Mutating a minibinder against a DUF5655 domain-containing protein

The target was a DUF5655 domain-containing protein from candidate division MSBL1.

Target sequence: MSLEEPLTEFLESGDDWERKKTSVDGVFILKLPEYKGNPPRLAIELNPTDSRGNPTKKRGLMMRDVGELETFRDLIGEEGLDDLMEIIVEVNPEKGKKKRREEEKEDIIEI

Starting binder sequence: SAEKLRLDLYLLASLDSMEAMGVPESVLDGIHKGFSLAIAYAQSEEELRETEKAMEETFAYVRSQ

Predicted complex (target, then binder):
Amino acid sequence: MSLEEPLTEFLESGDDWERKKTSVDGVFILKLPEYKGNPPRLAIELNPTDSRGNPTKKRGLMMRDVGELETFRDLIGEEGLDDLMEIIVEVNPEKGKKKRREEEKEDIIEI
Amino acid sequence: SAEKLRLDLYLLASLDSMEAMGVPESVLDGIHKGFSLAIAYAQSEEELRETEKAMEETFAYVRSQ
């Protein structure tokens, strides 16, 4: 079935800032209210969900038109991001953790 | 537009930072909603620059509290 009818109904009858679930976990439709003479409109919100399907972030990433969606898709698809993220995690300090030496190795300088 | 996406990401990152500082959720929610609308409906690069300046001023004020 076409998505036009349910989206039009949501645009017309949804509450301001209402989040509506889609069949894809983490993908929501968000109703933006009227603003400075601009009528209400819908946007896509990406918000990773927990095991119950509830958003895990208080505010997800909003994409408001095809251009924003394409730009974000290209950025996320950038080759090497996985490797970059692994390195970032490695260089980041560990919160609340101190490095511990559970066993000291003796360093001996030969003369 | 790329500029609107940049400002959205700046807004989200700033809200996360202020949340970590202990700013109340009611304040964060108001800031998010107000600036999300200003970004979404901006019709010119000038409007976006004005919005960015307002965001910077608001974030500085909140962080000073």
């Amino acid at each position: 079935m076409s998505l036009e009818e349910p989206l039009t109904e949501f645009l017309e009858s949804g509450d301001d800032w209402e989040r509506k679930k889609t069949s894809v976990d983490g993908v929501f439709i968000l109703k933006l209210p009227e603003y400075k003479g601009n009528p209400p409109r819908l946007a896509i919100e990406l918000n990773p969900t927990d095991s119950r399907g509830n958003p895990t972030k208080k505010r997800g990433l909003m994409m408001r038109d095809v251009g924003e969606l394409e730009t974000f898709r290209d950025l996320i698809g950038e080759e090497g991001l996985d490797d970059l993220m692994e390195i970032i995690v490695e260089v980041n300090p560990e919160k609340g953790k101190k490095k511990r030496r559970e066993e000291e190795k003796e360093d001996i300088i030969e003369i | 537009s790329a500029e609107k996406l940049r400002l959205d990401l700046y807004l989200l990152a700033s809200l996360d930072s202020m949340e970590a500082m202990g700013v109340p959720e009611s304040v964060l929610d108001g800031i998010h909603k107000g600036f999300s609308l200003a970004i979404a409906y901006a019709q010119s690069e000038e409007e976006l620059r004005e919005t960015e300046k307002a965001m910077e001023e608001t974030f500085a004020y909140v962080r000073s509290q």

All structures and binding changes below came from a computational model assessing predicted interfaces, and none was measured.

Trial 1. The mutations were p.Lys33Trp + p.Tyr41Leu. Binder Lys33 had rested against target Trp17. Binder Tyr41 had hydrogen-bonded to the backbone of target Pro33 and Pro39 and lain against target Tyr35, Asn38 and Arg41. Under this pair, predicted affinity moved downward, and no reliable complex emerged. Leucine lacks the ring and hydroxyl that tyrosine offered this target loop, a plausible cost, although the bulky tryptophan could also have been responsible.

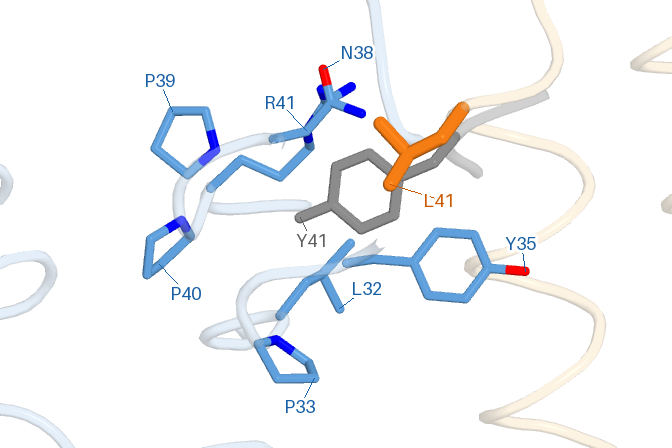
The site of p.Tyr41Leu with target Pro33, Tyr35, Asn38, Pro39 and Arg41, showing the old side chain in gray, the new one in orange and target residues in blue. Throughout, dashed lines are the polar contacts of just the one model drawn; the description keeps to bonds found in a majority of the models.

Trial 2. In p.Ile39Trp + p.Ala40Gln, both old residues had only grazed target Arg64, with binder Ala40 also near target Leu32 and Arg41. The variant was predicted to engage the target about as strongly as the starting design, which was retained. Trp39 stayed peripheral, while Gln40 lay against Arg64 and hydrogen-bonded to it. Elsewhere, binder Asp8 came close to the like-charged target Glu68, and binder Tyr41 lost its bond to the target Pro33 backbone. Gains and losses may have cancelled.

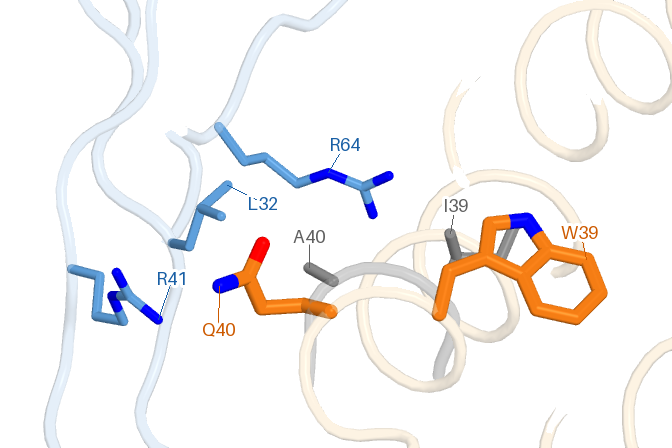
The sites of p.Ile39Trp + p.Ala40Gln with target Leu32, Arg41 and Arg64.

Trial 3. The mutations p.Leu28Phe + p.Lys33Gly replaced a leucine at the fringe of target Arg59 and the lysine lying against target Trp17. The predicted call was worse, with the binder's placement left uncertain. Glycine removes the side chain that met Trp17 and tends to destabilize helices, but its effect could not be separated from that of the larger ring at position 28.

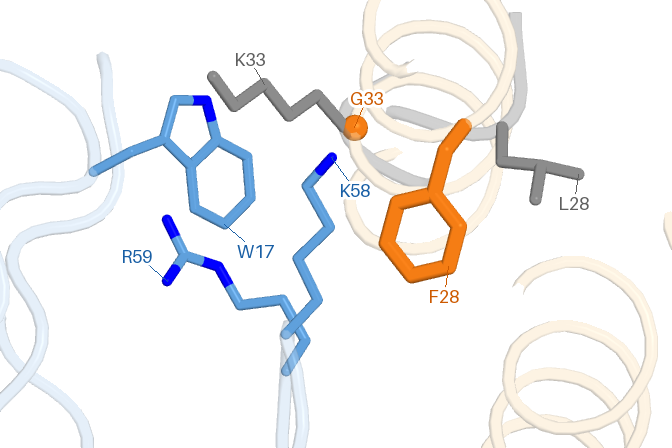
The sites of p.Leu28Phe + p.Lys33Gly with target Trp17, Lys58 and Arg59.

Trial 4. The mutation p.Asp29Glu lengthened an acidic side chain that had scarcely reached target Arg59. Modelled affinity stayed essentially where it was, and the mutation was not kept. Glu29 remained just as marginal, so the extra length apparently bought no useful charge pairing. Binder Leu12 slipped off Arg59 and binder Ser36 off target Trp17, without evident net cost.

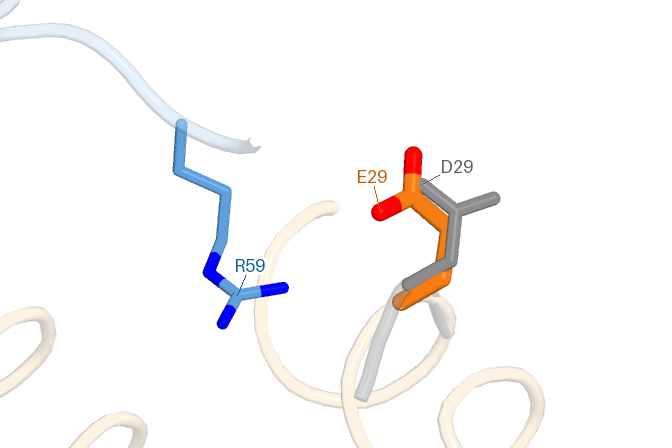
The site of p.Asp29Glu with target Arg59.

Trial 5. In p.Leu37Trp + p.Ile39Glu, the old leucine had nestled among target Trp17, Pro33 and Tyr35, whereas the isoleucine had only brushed target Arg64. The variant was predicted to engage the target less strongly than the best design so far, and it could not be placed dependably. Tryptophan may have been too large for the leucine's space, though the new charge at position 39 remained a possible contributor.

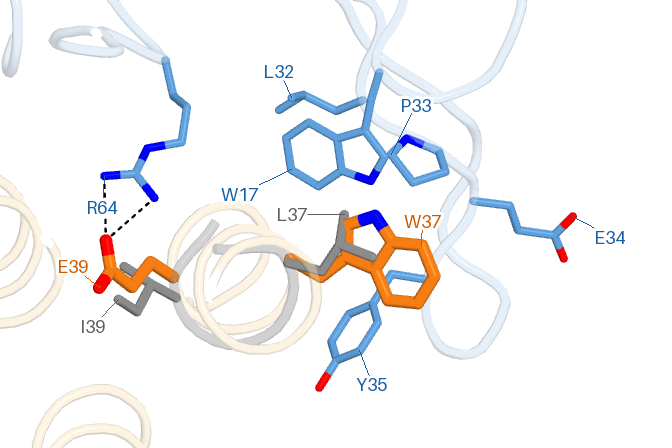
The sites of p.Leu37Trp + p.Ile39Glu with target Trp17, Pro33, Tyr35 and Arg64.

Trial 6. The single mutation p.Leu37Lys altered that same contact with target Trp17, Pro33 and Tyr35. The computed call was worse, and the model found no convincing bound arrangement. Here the loss could be assigned to position 37. The target's aromatic and proline rings probably suited a compact, nonpolar leucine better than a flexible chain whose charged tip needs water or a partner.

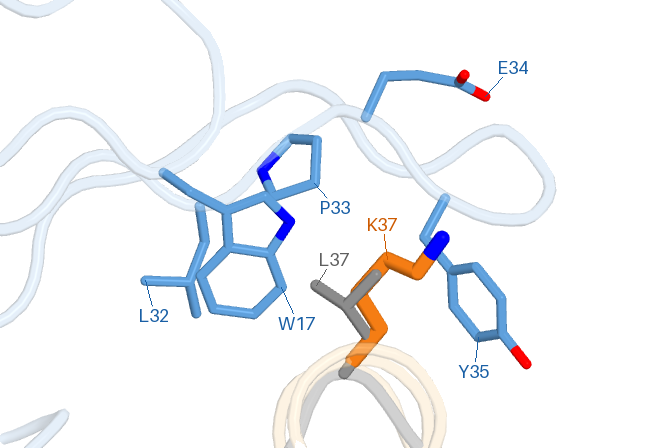
The site of p.Leu37Lys with target Trp17, Leu32, Pro33, Glu34 and Tyr35.

Trial 7. The mutation p.Leu15Asn replaced a leucine in the binder's first helix that had leaned on target Arg59. Under it, expected affinity moved downward, and the structure of the complex became doubtful. Arginine has a hydrocarbon stem that a leucine can cover. The polar asparagine would probably do this poorly, and it is also less favorable in a helix.

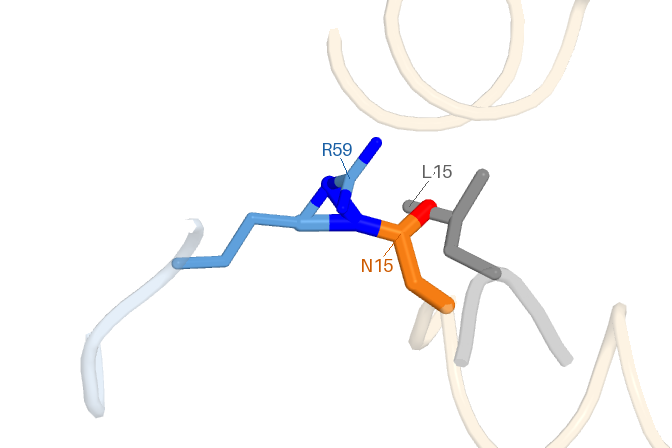
The site of p.Leu15Asn with target Arg59.

Trial 8. The mutations were p.Glu25Tyr + p.Leu37Ser. Binder Glu25 had formed salt bridges with target Lys58 and Arg59, and binder Leu37 had sat against target Trp17, Pro33 and Tyr35. The variant was modelled as engaging the target less strongly than the best design so far, without a trustworthy binding position. It gave up both a complementary charge and a hydrophobic side chain, and either loss might have sufficed.

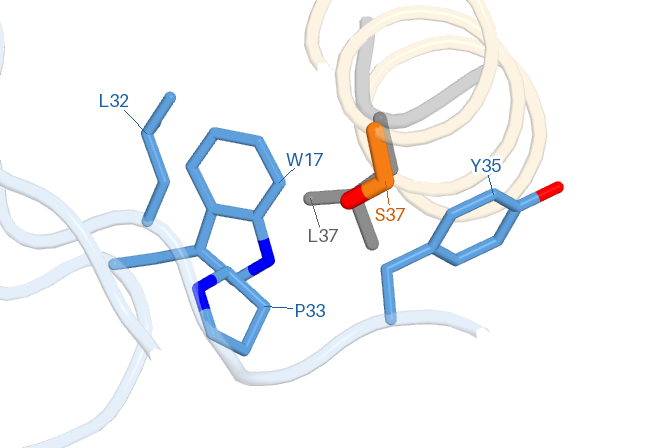
The site of p.Leu37Ser with target Trp17, Leu32, Pro33 and Tyr35.

Trial 9. The mutation p.Glu25Asp shortened the acid that had paired with target Lys58 and Arg59. The predicted call was no real difference, so glutamate stayed. Asp25 kept the salt bridge to Lys58 but not the one to Arg59, and binder Ser36 drew away from target Trp17. A negative charge near Lys58 seemed to be enough in this setting.

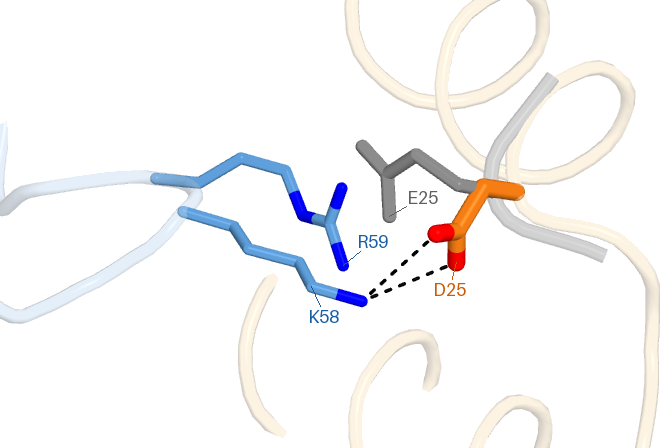
The site of p.Glu25Asp with target Lys58 and Arg59.

Trial 10. In p.Lys33Ala + p.Leu37Lys, both old residues had touched target Trp17, and the leucine had also met target Pro33 and Tyr35. Under these mutations, computed affinity moved downward, and no credible complex was obtained. Lys37 alone had done the same in trial 6. Removing the nearby binder lysine therefore offered no rescue, and the effect of Ala33 itself remained unknown.

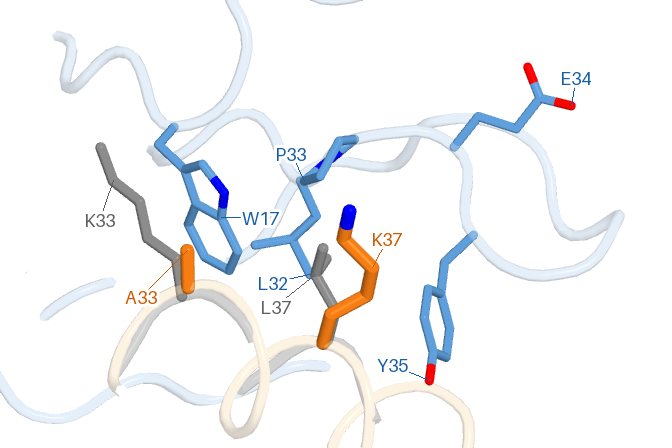
The sites of p.Lys33Ala + p.Leu37Lys with target Trp17, Pro33 and Tyr35.

Trial 11. The mutations were p.Asp8Ser + p.His32Phe. Binder Asp8 had made a salt bridge with target Arg64, and binder His32 had rested against target Arg59. The variant was predicted to engage the target more strongly than the starting design, and it became the best design so far. Ser8 held Arg64 through a hydrogen bond and Phe32 maintained the Arg59 contact, while binder Ser36 lost contact with target Trp17. A less polar ring may have suited the arginine's stem, and a neutral serine may have avoided repulsion from target Glu68. Neither mutation was tested alone, so the credit belonged to the pair.

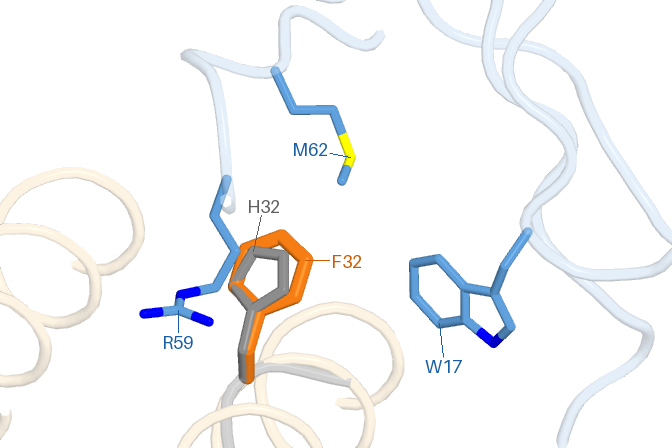
The site of p.His32Phe with target Trp17, Arg59 and Met62.

Trial 12. On this new background, p.Leu28His replaced the leucine that had skimmed target Arg59. The modelled call was worse, and the mutation was dropped. His28 hydrogen-bonded to Arg59, binder Asp29 gained a salt bridge to it, and binder Phe32 reached target Trp17. Binder Glu25 lost its bridge to Arg59, but a similar loss had been tolerated in trial 9. The contacts did not explain the decline.

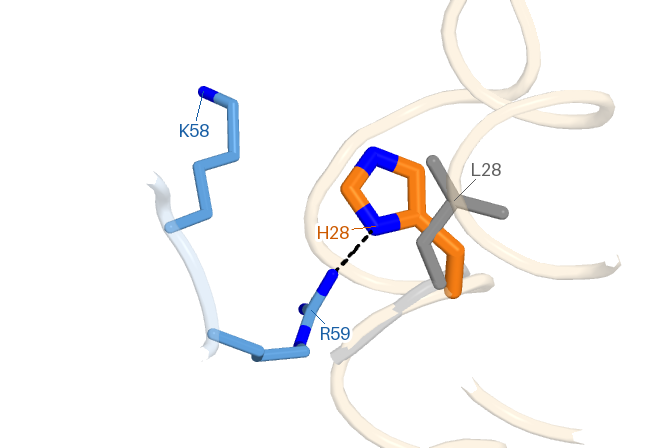
The site of p.Leu28His with target Lys58 and Arg59.

Trial 13. The mutation p.Ala40Ser added a hydroxyl to a residue that had only lightly touched target Leu32, Arg41 and Arg64. Under it, predicted affinity moved upward, and Ser40 was carried forward. The serine lay against Arg64, hydrogen-bonded to it and made a backbone hydrogen bond with target Arg41. Binder Ile39 also settled against Arg64, and binder Leu5 and Leu9 against target Leu61. The hydroxyl probably supplied a polar partner while demanding little extra room.

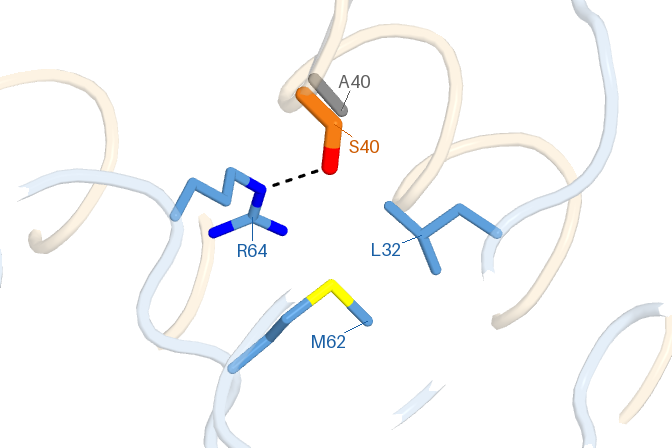
The site of p.Ala40Ser with target Leu32, Met62 and Arg64.

Trial 14. The mutation p.Ser36Phe replaced a small residue that had made only glancing contact with target Trp17, Met62 and Arg64. The variant was expected to engage the target more strongly than the best design so far, and it took that design's place. Phe36 fitted against those residues and target Leu32, apparently filling a largely hydrophobic space that serine had left open. The first helix adjusted too: binder Leu5, Leu9 and Leu12 left target Leu61, while binder Leu9 met target Phe72, Leu15 regained target Arg59, and Lys4 regained a backbone hydrogen bond with target Arg64.

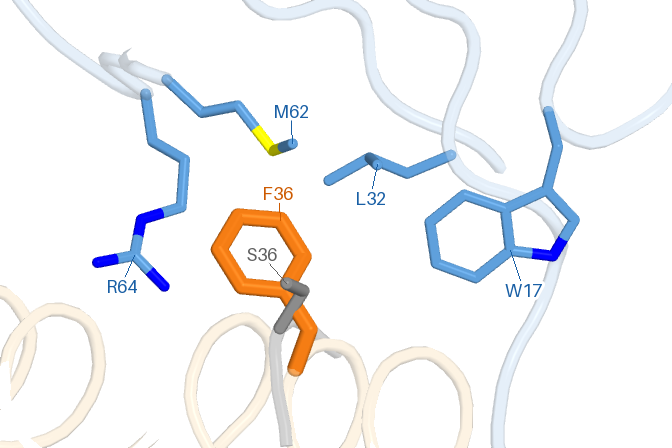
The site of p.Ser36Phe with target Trp17, Leu32, Met62 and Arg64.

Trial 15. The mutation p.Ser40Gln enlarged the residue that had been hydrogen-bonded to target Arg64. The computed call was far worse, and serine stayed. Gln40 still bonded to Arg64 and lay against it, but binder Tyr41 lost its hydrogen bond to the target Pro33 backbone. The same bond had been lost in trial 2, where Gln40 and Trp39 together were neutral, so that loss alone was an incomplete explanation. A longer side chain may have been harder to accommodate in the revised interface, with Phe36 one helical turn away.

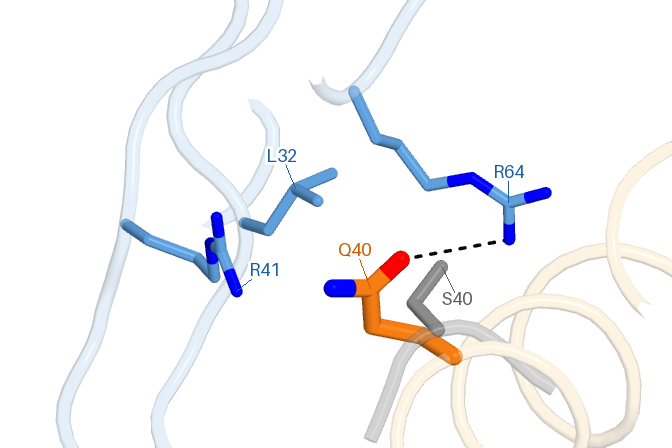
The site of p.Ser40Gln with target Leu32, Arg41 and Arg64.

Trial 16. The mutation p.Ser40Asp put an acid in place of the serine bonded to target Arg64. Under it, modelled affinity moved sharply downward, and it too was discarded. Asp40 formed a salt bridge with target Arg41 and touched Arg64 without the hydrogen bond, while binder Tyr41 again lost its bond to target Pro33. As with glutamine, a group larger than serine may have disturbed the local fit, and charge pairing did not compensate.

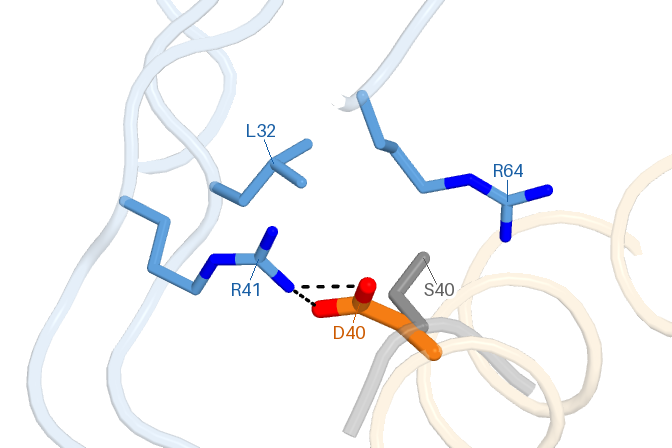
The site of p.Ser40Asp with target Leu32, Arg41 and Arg64.

Trial 17. In p.Leu12Phe + p.Leu37Phe, the first leucine had lain along target Arg59 and the second among target Trp17, Pro33 and Tyr35. The variant was predicted to engage the target far less strongly than the best design so far, and no well-defined complex resulted. Both positions stayed hydrophobic, which suggested a problem of size or shape, though either ring could have caused it.

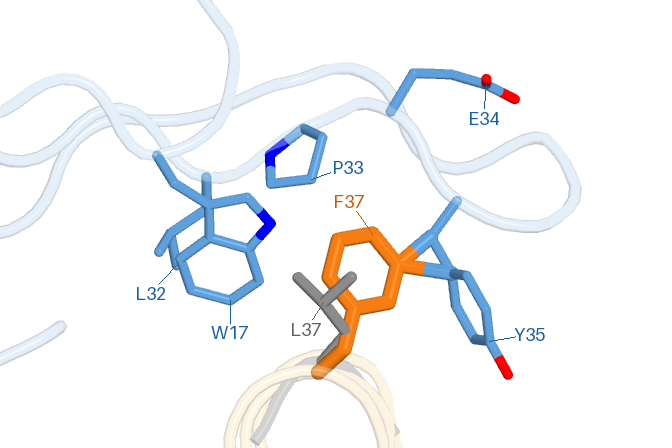
The site of p.Leu37Phe with target Trp17, Leu32, Pro33 and Tyr35.

Trial 18. The mutation p.Leu5Ile changed the branching of a side chain that had rested against target Glu68, Thr71 and Phe72. The predicted call was no appreciable difference, and leucine was retained. Ile5 touched the same residues, suggesting that this helical patch accepted either shape of aliphatic side chain.

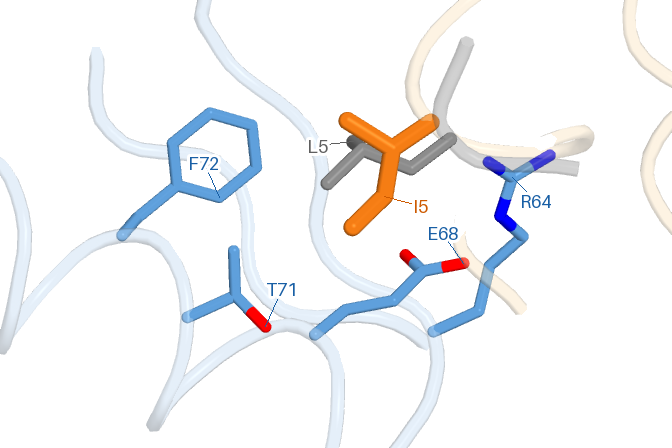
The site of p.Leu5Ile with target Arg64, Glu68, Thr71 and Phe72.

The best design overall came from trial 14 and carried p.Asp8Ser + p.His32Phe + p.Ser36Phe + p.Ala40Ser. Its predicted binding was far better than that of the starting design, and its interface was modelled with confidence.

Final binder sequence: SAEKLRLSLYLLASLDSMEAMGVPESVLDGIFKGFFLAISYAQSEEELRETEKAMEETFAYVRSQ

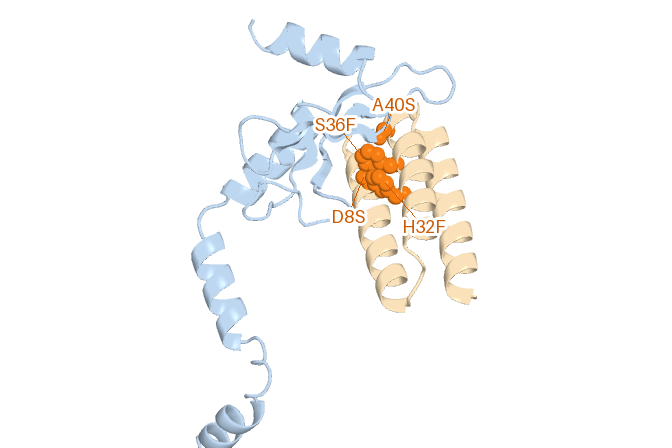
The whole final complex, with the target in pale blue, the binder in pale orange and the side chains that differ from the start as orange spheres.

Taken together, the predictions favored hydrophobic side chains of the right size around target Trp17. Binder position 36 did better with phenylalanine, which reached target Trp17, Leu32, Met62 and Arg64. Position 37 did best with leucine against target Trp17, Pro33 and Tyr35: lysine was unfavorable alone, and serine, phenylalanine and tryptophan each appeared only in losing pairs. Binder Lys33 beside Trp17 and binder Tyr41, bonded to the target's loop backbone, seemed worth preserving, although neither was changed in isolation.

Around target Arg64, the predictions favored small, neutral hydrogen-bonding residues, namely Ser40 and, as part of a pair with Phe32, Ser8. Around target Lys58 and Arg59, the favored design combined nonpolar cover from binder Leu12, Leu15 and Phe32 with salt bridges from binder Glu19 and Glu25, and aspartate also served at position 25. Position 5 accepted leucine or isoleucine against target Thr71 and Phe72. The predictions argued against asparagine at 15, histidine at 28, lysine at 37, and glutamine or aspartate at 40 in the final background. An added hydrogen bond or salt bridge was not in itself a sign of stronger predicted binding.